The target is a SinR family protein from Jiangella.

Target sequence: MAMMLVSYDAHTPGHSYDHLLDALEGFGAYWHCLDSTWLVETRMSITQVRDSLWLHMHPDDELLVVDVTGAPASWVGFTRECGDWLRDNLDRPGQT

Starting antibody Fv, numbered sequentially along each chain: VH: QVQLQESGPGLVKPSQTLSLTCSFSGFSDPIAVEIPGWIRQPSGKGLEWLAYIFHGNSAYYNPSLKSRLTISKDTSKNQVSLKITSVTAADTAVYFCARIESLVFRYWGQGTLVTVSS VL: DIQMTQSTSSLSASVGDRVTITCRASQRLKKMLAWYQQKPGKAVKLLIYYADKLQSGVPSRFSGSGSGTDYTLTISSLQQEDFATYFCQQYYTSRYTFGQGTKLEIK

Structure prediction before any mutation:
Amino acid sequence: MAMMLVSYDAHTPGHSYDHLLDALEGFGAYWHCLDSTWLVETRMSITQVRDSLWLHMHPDDELLVVDVTGAPASWVGFTRECGDWLRDNLDRPGQT
Amino acid sequence: QVQLQESGPGLVKPSQTLSLTCSFSGFSDPIAVEIPGWIRQPSGKGLEWLAYIFHGNSAYYNPSLKSRLTISKDTSKNQVSLKITSVTAADTAVYFCARIESLVFRYWGQGTLVTVSS
Amino acid sequence: DIQMTQSTSSLSASVGDRVTITCRASQRLKKMLAWYQQKPGKAVKLLIYYADKLQSGVPSRFSGSGSGTDYTLTISSLQQEDFATYFCQQYYTSRYTFGQGTKLEIK
């Protein structure tokens, strides 16, 4: 299993992004406590994740996928549920 | 070696359901059947995209076939399937499976002919 | 849907010739166009993506060019194995469409 950080600018007027949101929620475990940044857990390769999300997007949009498996992480300002998910699901939750 | 292999009925009677299967082998990715799709070619005509399927079983279909299509995959068997309901002679074609990689159909099978005839 | 037009359905040429195949889109593609080679009974082969990027393992005699609505595939010195049907395809939208194909035949 890998943890992927997904960040996008999905801002093209007239394009519906409902299918993109459905695809992001279609991963097994996911975290969406920022407007346009998700964490998703998957066995897919990073290029498969990119392609699978991009096919729901407009050519004028932007998409970044980063494999953050095993990376240290630190956070502040989230609700209890959002922060608890990070602590429980990331490999190296950092000291605050 | 990477291979895609279509399997189909060869002959289907009008009004029946056409069912196709494609097996994926030789891919190094943990999930070989990510973004598989189907394309067809009637005799002497151009290629027509039919469907492709994503993780979570979301799919895009060519709307010209008006919901007669169902694509599905089985990741444990490395297979993708296509069903076309209520077939007519217009559905006679060579059917190809393919895998999308970097947004293009990077890998294709050799195709399987399906004839719709009484 | 984006219509893809290959105005030439059949083209005759000899080994060693320089061959150009054209493709026109009904709207601008931002170079999101691929070229494929098809031979009877064989798997279709990707040649070119992003209008001008050569796919790995494809001979360097193949090249692509174009932008906007007008795209070309060029074979600089035709070989015996290059007699086939060539299709363009847009992937600018998720509703992929293909050109009708250009059959390259021995003169």
């Amino acid at each position: 299993m890998a943890m992927m950080l997904v960040s996008y600018d999905a801002h093209t007027p007239g394009h519906s992004y409902d299918h993109l949101l459905d695809a992001l929620e279609g991963f097994g475990a996911y975290w969406h406590c920022l407007d346009s940044t998700w964490l998703v857990e998957t066995r897919m390769s990073i290029t498969q994740v990119r392609d699978s999300l991009w096919l729901h997007m407009h050519p004028d949009d932007e998409l970044l996928v980063v494999d953050v498996t095993g990376a240290p992480a630190s956070w502040v300002g989230f609700t209890r549920e959002c922060g608890d998910w990070l602590r429980d699901n990331l490999d190296r939750p950092g000291q605050t | 070696q990477v291979q895609l292999q279509e399997s189909g009925p060869g002959l289907v009677k009008p009004s029946q359901t056409l069912s196709l299967t494609c097996s994926f082998s030789g891919f190094s990715d943990p999930i070989a059947v990510e973004i598989p799709g189907w394309i067809r070619q009637p005799s002497g005509k151009g290629l027509e995209w039919l469907a492709y399927i994503f993780h979570g079983n979301s799919a895009y279909y060519n709307p010209s076939l008006k919901s007669r299509l169902t694509i599905s995959k089985d990741t444990s068997k490395n297979q993708v399937s296509l069903k076309i309901t209520s077939v007519t002679a217009a559905d006679t074609a060579v059917y190809f499976c393919a895998r999308i990689e970097s947004l293009v159909f990077r890998y294709w099978g050799q195709g399987t002919l399906v004839t719709v005839s009484s | 849907d984006i219509q893809m037009t290959q105005s030439t359905s059949s083209l005759s040429a000899s080994v060693g010739d320089r061959v150009t195949i054209t493709c026109r889109a009904s709207q601008r593609l931002k170079k999101m166009l691929a070229w494929y080679q098809q031979k009877p009974g064989k798997a279709v082969k990707l040649l070119i993506y992003y209008a001008d990027k050569l796919q790995s393992g494809v001979p360097s005699r193949f090249s692509g060019s174009g932008s906007g609505t007008d795209y070309t595939l060029t074979i600089s010195s035709l070989q015996q194995e290059d007699f086939a049907t060539y299709f363009c395809q847009q992937y600018y939208t998720s509703r992929y469409t293909f050109g009708q194909g250009t059959k390259l035949e021995i003169k």

All structures and outcomes here are computer predictions, not laboratory measurements.

## Design 1: VL Y92A

VL Y92, in CDR-L3, rests against target P59, and this swap cuts it back to alanine. The result is expected to be a weaker binder than the start. It has no reliably placed complex, but the ring's nonpolar contact with the proline is probably worth having.

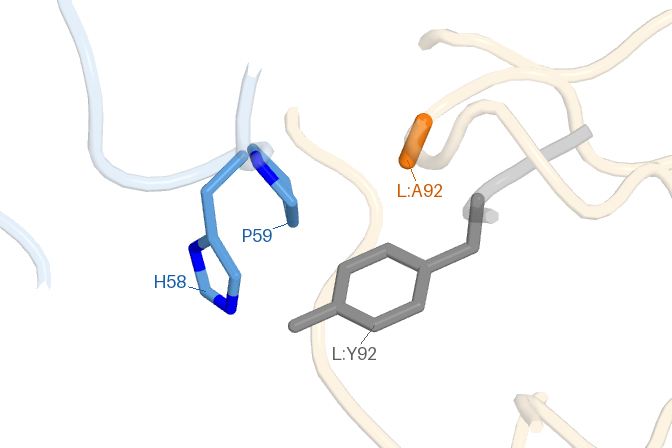
VL Y92A near target H58 and P59, with the old side chain gray, the new one orange and target residues blue. Dashes in these pictures mark polar contacts in a single prediction; some don't hold up in repeat predictions, and the text doesn't count them.

## Design 2: VH L103N

Asparagine replaces VH L103, a CDR-H3 residue lying against D51, W54 and L55 on a target helix. Computed binding goes down relative to the start. The new pose is uncertain, though a polar amide is plausibly a poor substitute for leucine on this largely greasy patch.

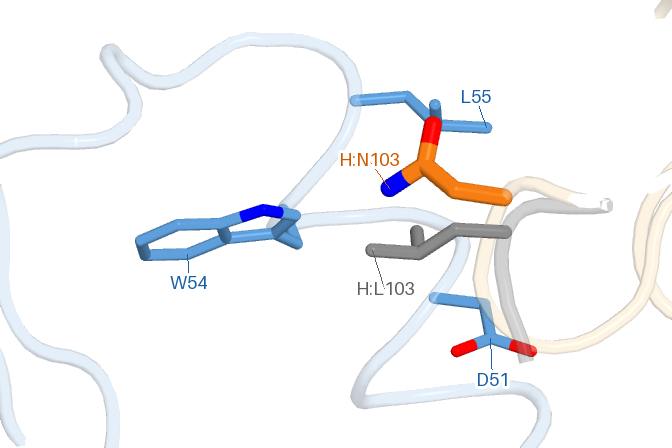
VH L103N laid onto the earlier design's pose, with target D51, W54 and L55.

## Design 3: VH S102D

Next door, VH S102 hydrogen-bonds to target R50 and, through its backbone, to target D51. With aspartate here the predicted effect is positive, and this becomes the best design so far.

The carboxylate forms a salt bridge with R50 while the backbone bond stays. That pairing seems to outweigh both the nearby negative charge of D51 and the contacts lost elsewhere, between VH Y60 and target H56 and between VL K30 and target D60.

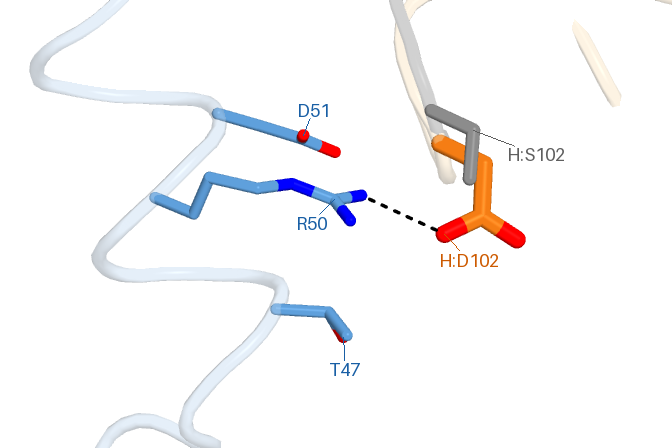
VH S102D with target T47, R50 and D51.

## Design 4: VH L103R

With VH D102 carried forward, arginine replaces VH L103, which covers target D51, W54 and L55 and makes a backbone hydrogen bond to D51. Computed binding drops sharply, and no dependable pose emerges. Target D51 might look like a partner for arginine, but the patch likely suits a compact hydrophobe better than a long, charged chain.

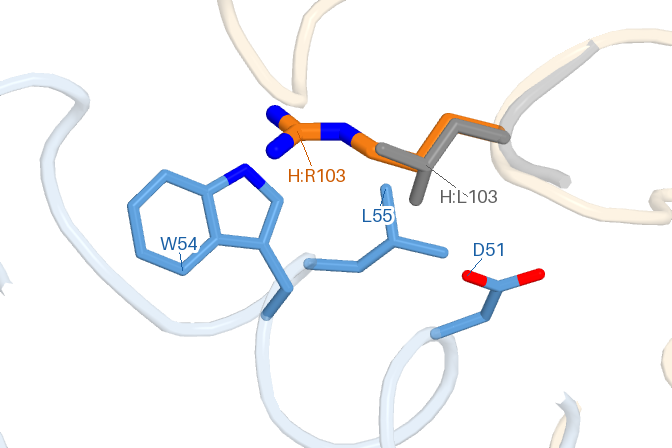
VH L103R laid onto the earlier design's pose, with target D51, W54 and L55.

## Design 5: VH I31F/VL S94P

In the best design so far, VH I31 in CDR-H1 has no consistent target contact, while VL S94 in CDR-L3 touches target L55 and hydrogen-bonds to its backbone. Swapping them to phenylalanine and proline has a strongly negative predicted effect.

VH F31 finds no steady partner, VL P94 still touches L55 without the hydrogen bond, and VH D29 loses its bond to target Q48. Proline cannot donate a hydrogen bond and may distort the loop, but either swap could be responsible.

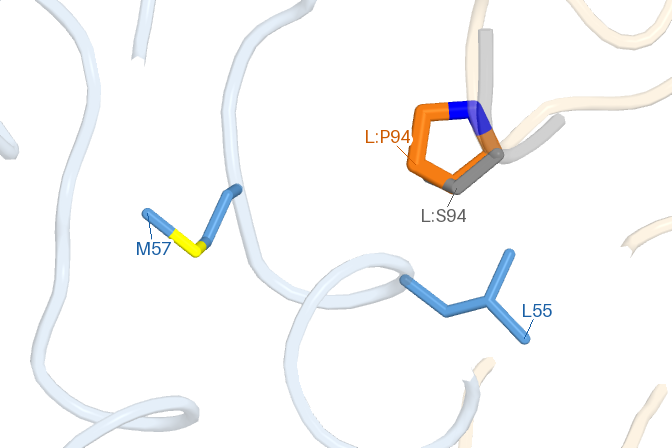
VL S94P with target L55 and M57.

## Design 6: VH Y52S/F54H

Two CDR-H2 aromatics change together: VH Y52, which touches target L55, and VH F54, which spans target S52, L55 and H56. This design is expected to be a much weaker binder. It cannot be placed with confidence. Losing hydrophobic cover over L55 is a reasonable explanation, though the two swaps cannot be separated.

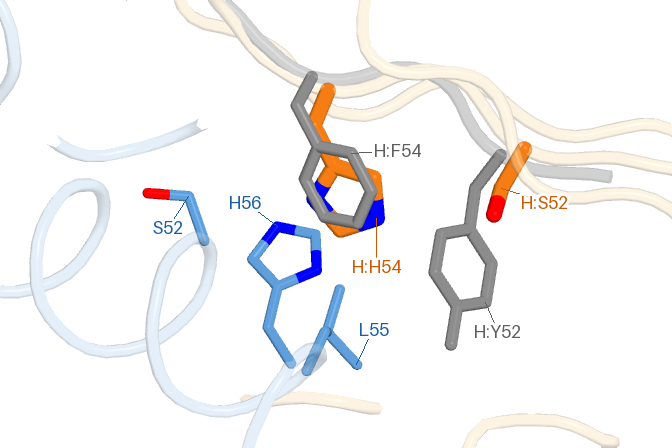
VH Y52S/F54H with target S52, L55 and H56.

## Design 7: VH V33F

VH V33, in CDR-H1, sits against target R43, M44 and Q48. Computed binding goes up with phenylalanine, so the swap is carried forward. The ring keeps R43 and M44 but no longer contacts Q48. Its broad face may fit those two long side chains better than valine does.

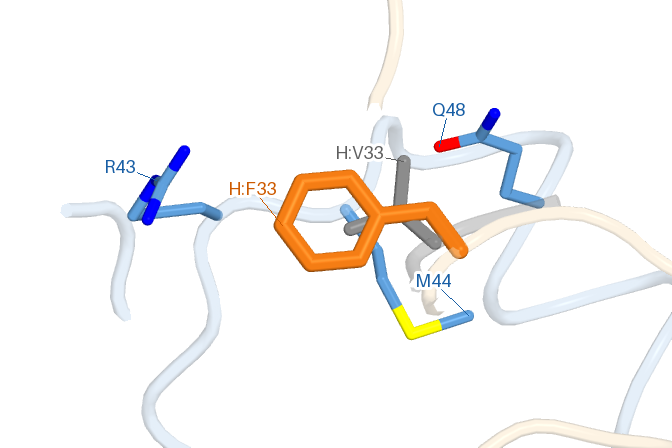
VH V33F with target R43, M44 and Q48.

## Design 8: VH Y60H

Histidine replaces VH Y60, a CDR-H2 residue that currently has no stable hold on the target. The predicted effect is about neutral, and tyrosine stays. The histidine touches target H56 and hydrogen-bonds both to it and to the backbone of target L55, yet these contacts bring no clear gain.

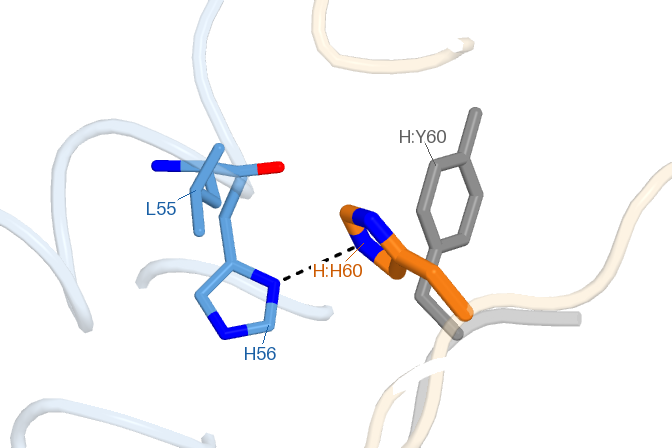
VH Y60H with target L55 and H56.

## Design 9: VL S94M

VL S94, lying against target L55, becomes methionine. Computed binding falls steeply. Methionine still touches L55, and VH Y60 even gains contacts with target H19 and H56, so the contacts do not explain the drop. The position may have little room for a long side chain.

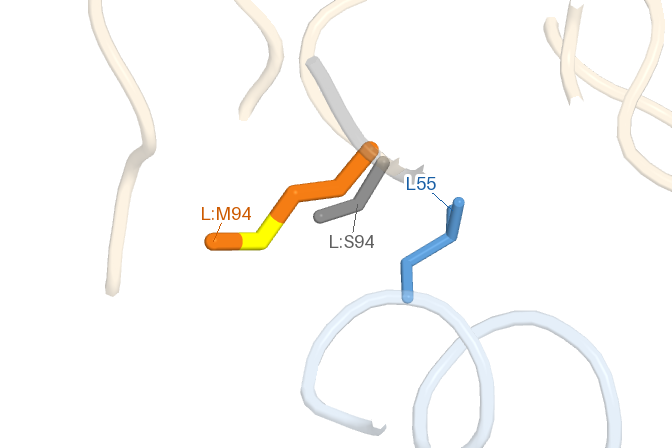
VL S94M with target L55.

## Design 10: VH E34R

This swap reverses the charge of VH E34, a CDR-H1 residue that only grazes target Q48. Computed binding is essentially unchanged, and the swap is not kept.

Arginine settles against Q48 and VH Y60 engages target H56. Meanwhile VH I100 leaves target L55 and VH L103 loses its backbone bond to target D51, so gains and losses may cancel.

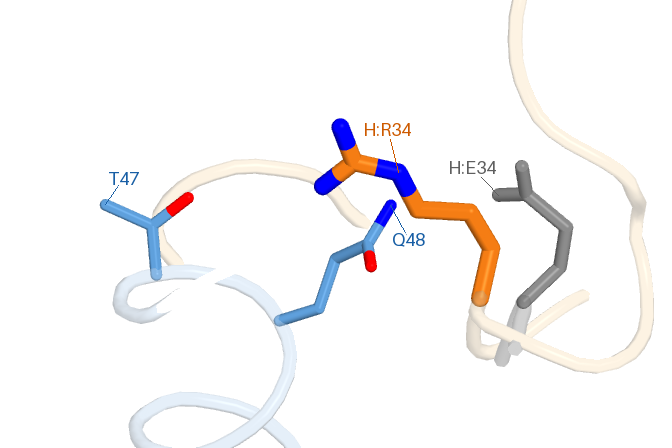
VH E34R with target T47 and Q48.

## Design 11: VH L103A/VL Y92W

VH L103, on target D51, W54 and L55, shrinks to alanine, while VL Y92, on target P59, grows to tryptophan. A far weaker binder is expected, and there is no trustworthy pose to inspect. Removing the leucine fits the earlier losses at that position, but the bulkier VL ring could also contribute.

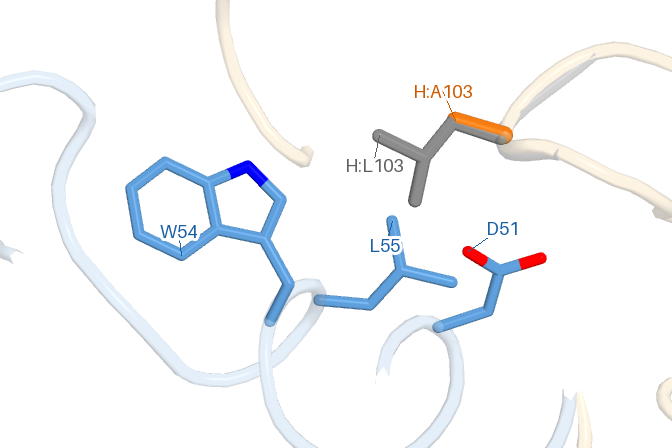
VH L103A laid onto the earlier design's pose, with target D51, W54 and L55.

## Design 12: VH L103Y

Here the only swap puts tyrosine where VH L103 meets target D51, W54 and L55. The predicted effect is large and negative. The binding geometry is unresolved, but a rigid ring with a polar tip may not fit where branched leucine does.

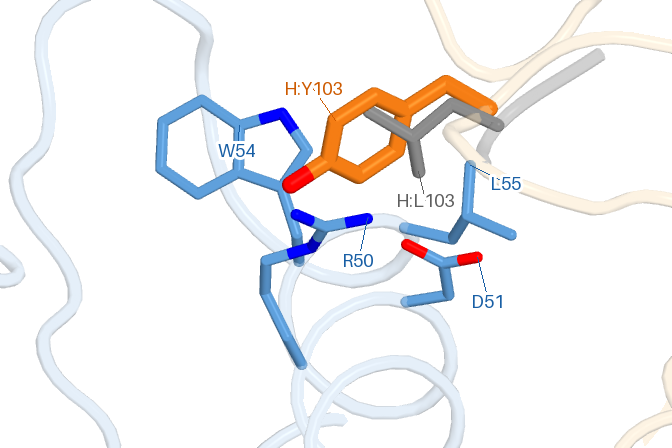
VH L103Y with target R50, D51, W54 and L55.

## Design 13: VH G56N

VH G56, in CDR-H2, has no side chain and no lasting target contact. The asparagine version is expected to be a stronger binder and becomes the best design so far. VH N56 hydrogen-bonds to the backbone of target D22, and VH Y60 regains its packing and hydrogen bond with target H56. The amide probably gives this loop an extra anchor.

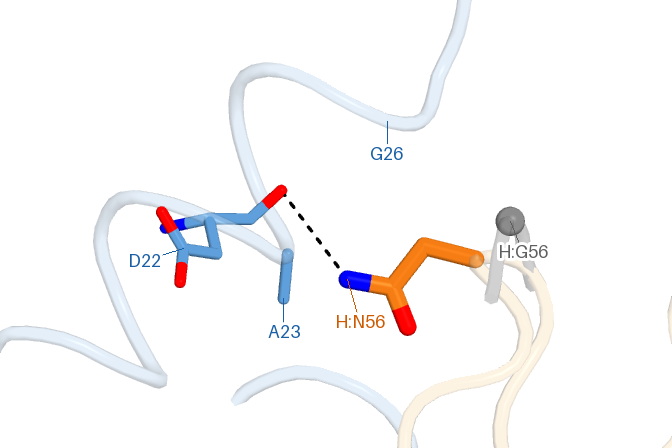
VH G56N with target D22, A23 and G26.

## Design 14: VH E34M/Y60H

VH E34, just brushing target Q48, becomes methionine, and VH Y60, now touching and hydrogen-bonded to target H56, becomes histidine. Computed binding rises, and both swaps are kept.

VH H60 makes the same kinds of contact as tyrosine, and VH M34 has no steady partner, so the contacts offer no clear reason. Y60H alone is neutral in design 8, but that design lacks VH N56, so neither swap can take the credit.

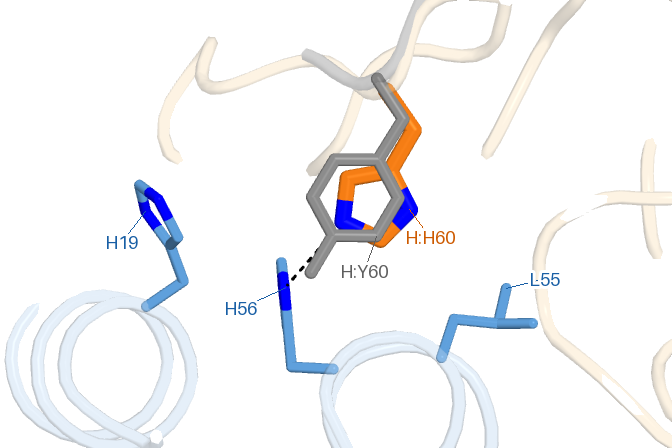
VH Y60H with target H19, L55 and H56.

## Design 15: VH Y52D/VL S94N

VH Y52 and VL S94 both touch target L55. Changing them to aspartate and asparagine has a strongly negative predicted effect.

VH D52 makes no stable contact, VH I35 and H55 lose touch with target S52 and G26 respectively, and VH H60 loses its bond to target H56. VL N94 does bond to the L55 backbone, and VL K30 pairs with target D60. Trading a ring for a charge beside leucine is a plausible cost, although this design does not isolate it.

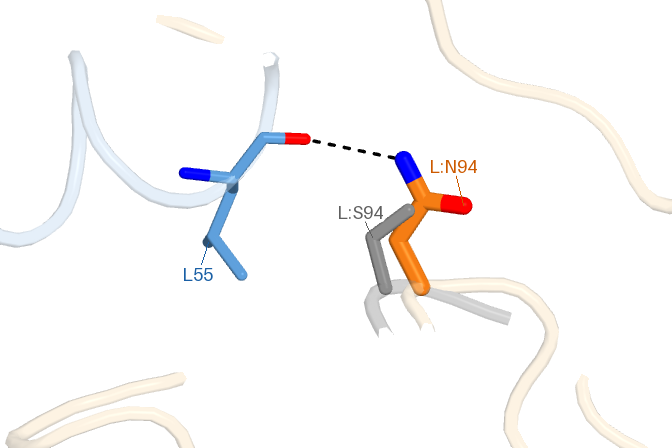
VL S94N with target L55.

## Design 16: VH Y52F

This swap removes only the hydroxyl from VH Y52, beside target L55. Computed binding holds about level, and tyrosine is retained. Phenylalanine only skims L55, while VH I35 gains contact with that leucine and VH I100 loses it. The hydroxyl appears dispensable, perhaps because neighbors can share out the packing.

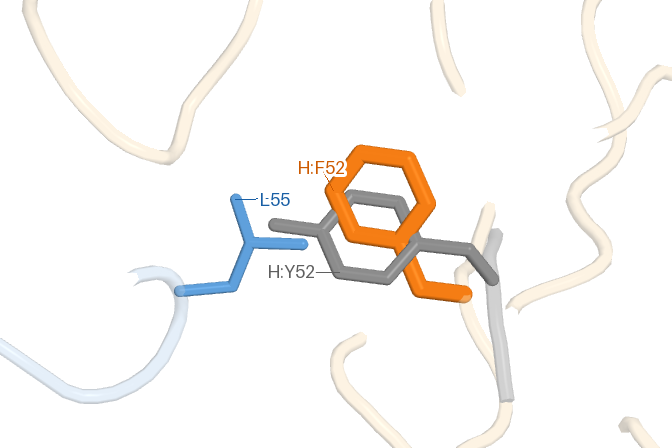
VH Y52F with target L55.

## Design 17: VH L103Y

Tyrosine again replaces VH L103, now alongside VH M34, N56 and H60. The leucine still covers target D51, W54 and L55, with a backbone bond to D51. The variant is expected to be a weaker binder than the best design so far.

Tyrosine hydrogen-bonds to target R50 and lies against R50, D51 and W54, giving up L55 and the backbone bond. VL S94 also loses L55. These losses apparently outweigh the new contacts, including a salt bridge from VL K30 to target D60.

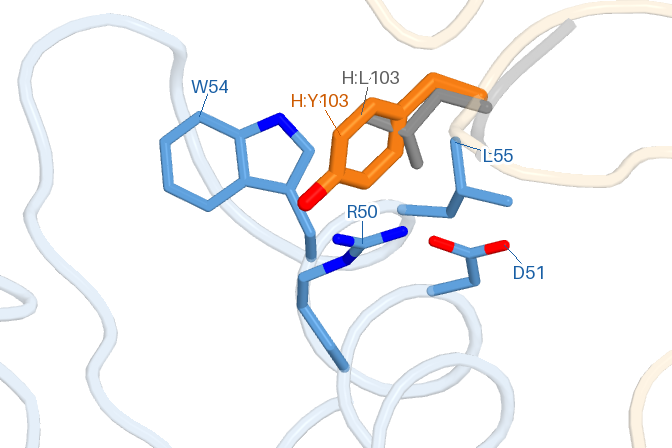
VH L103Y with target R50, D51, W54 and L55.

## What the predictions favor

The best overall is design 14, carrying VH V33F/E34M/G56N/Y60H/S102D with VL unchanged. It has a confidently modelled interface and is expected to be a much stronger binder than the start.

Final sequence: VH: QVQLQESGPGLVKPSQTLSLTCSFSGFSDPIAFMIPGWIRQPSGKGLEWLAYIFHNNSAHYNPSLKSRLTISKDTSKNQVSLKITSVTAADTAVYFCARIEDLVFRYWGQGTLVTVSS VL: DIQMTQSTSSLSASVGDRVTITCRASQRLKKMLAWYQQKPGKAVKLLIYYADKLQSGVPSRFSGSGSGTDYTLTISSLQQEDFATYFCQQYYTSRYTFGQGTKLEIK

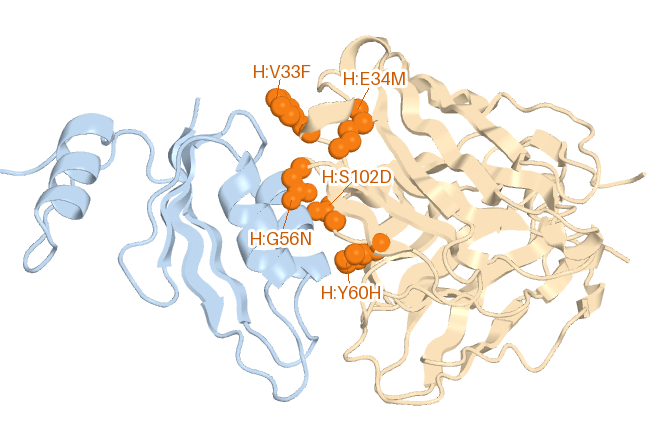
The final complex, with the target pale blue, the binder pale orange and side chains that differ from the start as orange spheres.

The predictions favor a mostly hydrophobic collar around target L55, formed by VH Y52, F54, I100 and L103 with VL S94 and Y96. Leucine at VH 103 does better than asparagine, arginine or tyrosine. VH 52 accepts tyrosine or phenylalanine, VL 94 does best as a small serine, and VL Y92 is worth keeping against target P59.

Around that center, they favor an acid at VH 102 facing target R50, an aromatic at VH 33 over target R43 and M44, and an amide at VH 56 reaching the backbone of target D22. VH M34 and H60 are supported as a pair. VH H55, against target A23, G26, F27 and M44, and VH D29, bonded to target Q48, also belong to the interface but are never varied.

They argue against polar or bulky replacements for VH L103, a long side chain at VL 94, and combinations that strip the rings from around target L55. Extra contacts alone do not guarantee better predicted binding.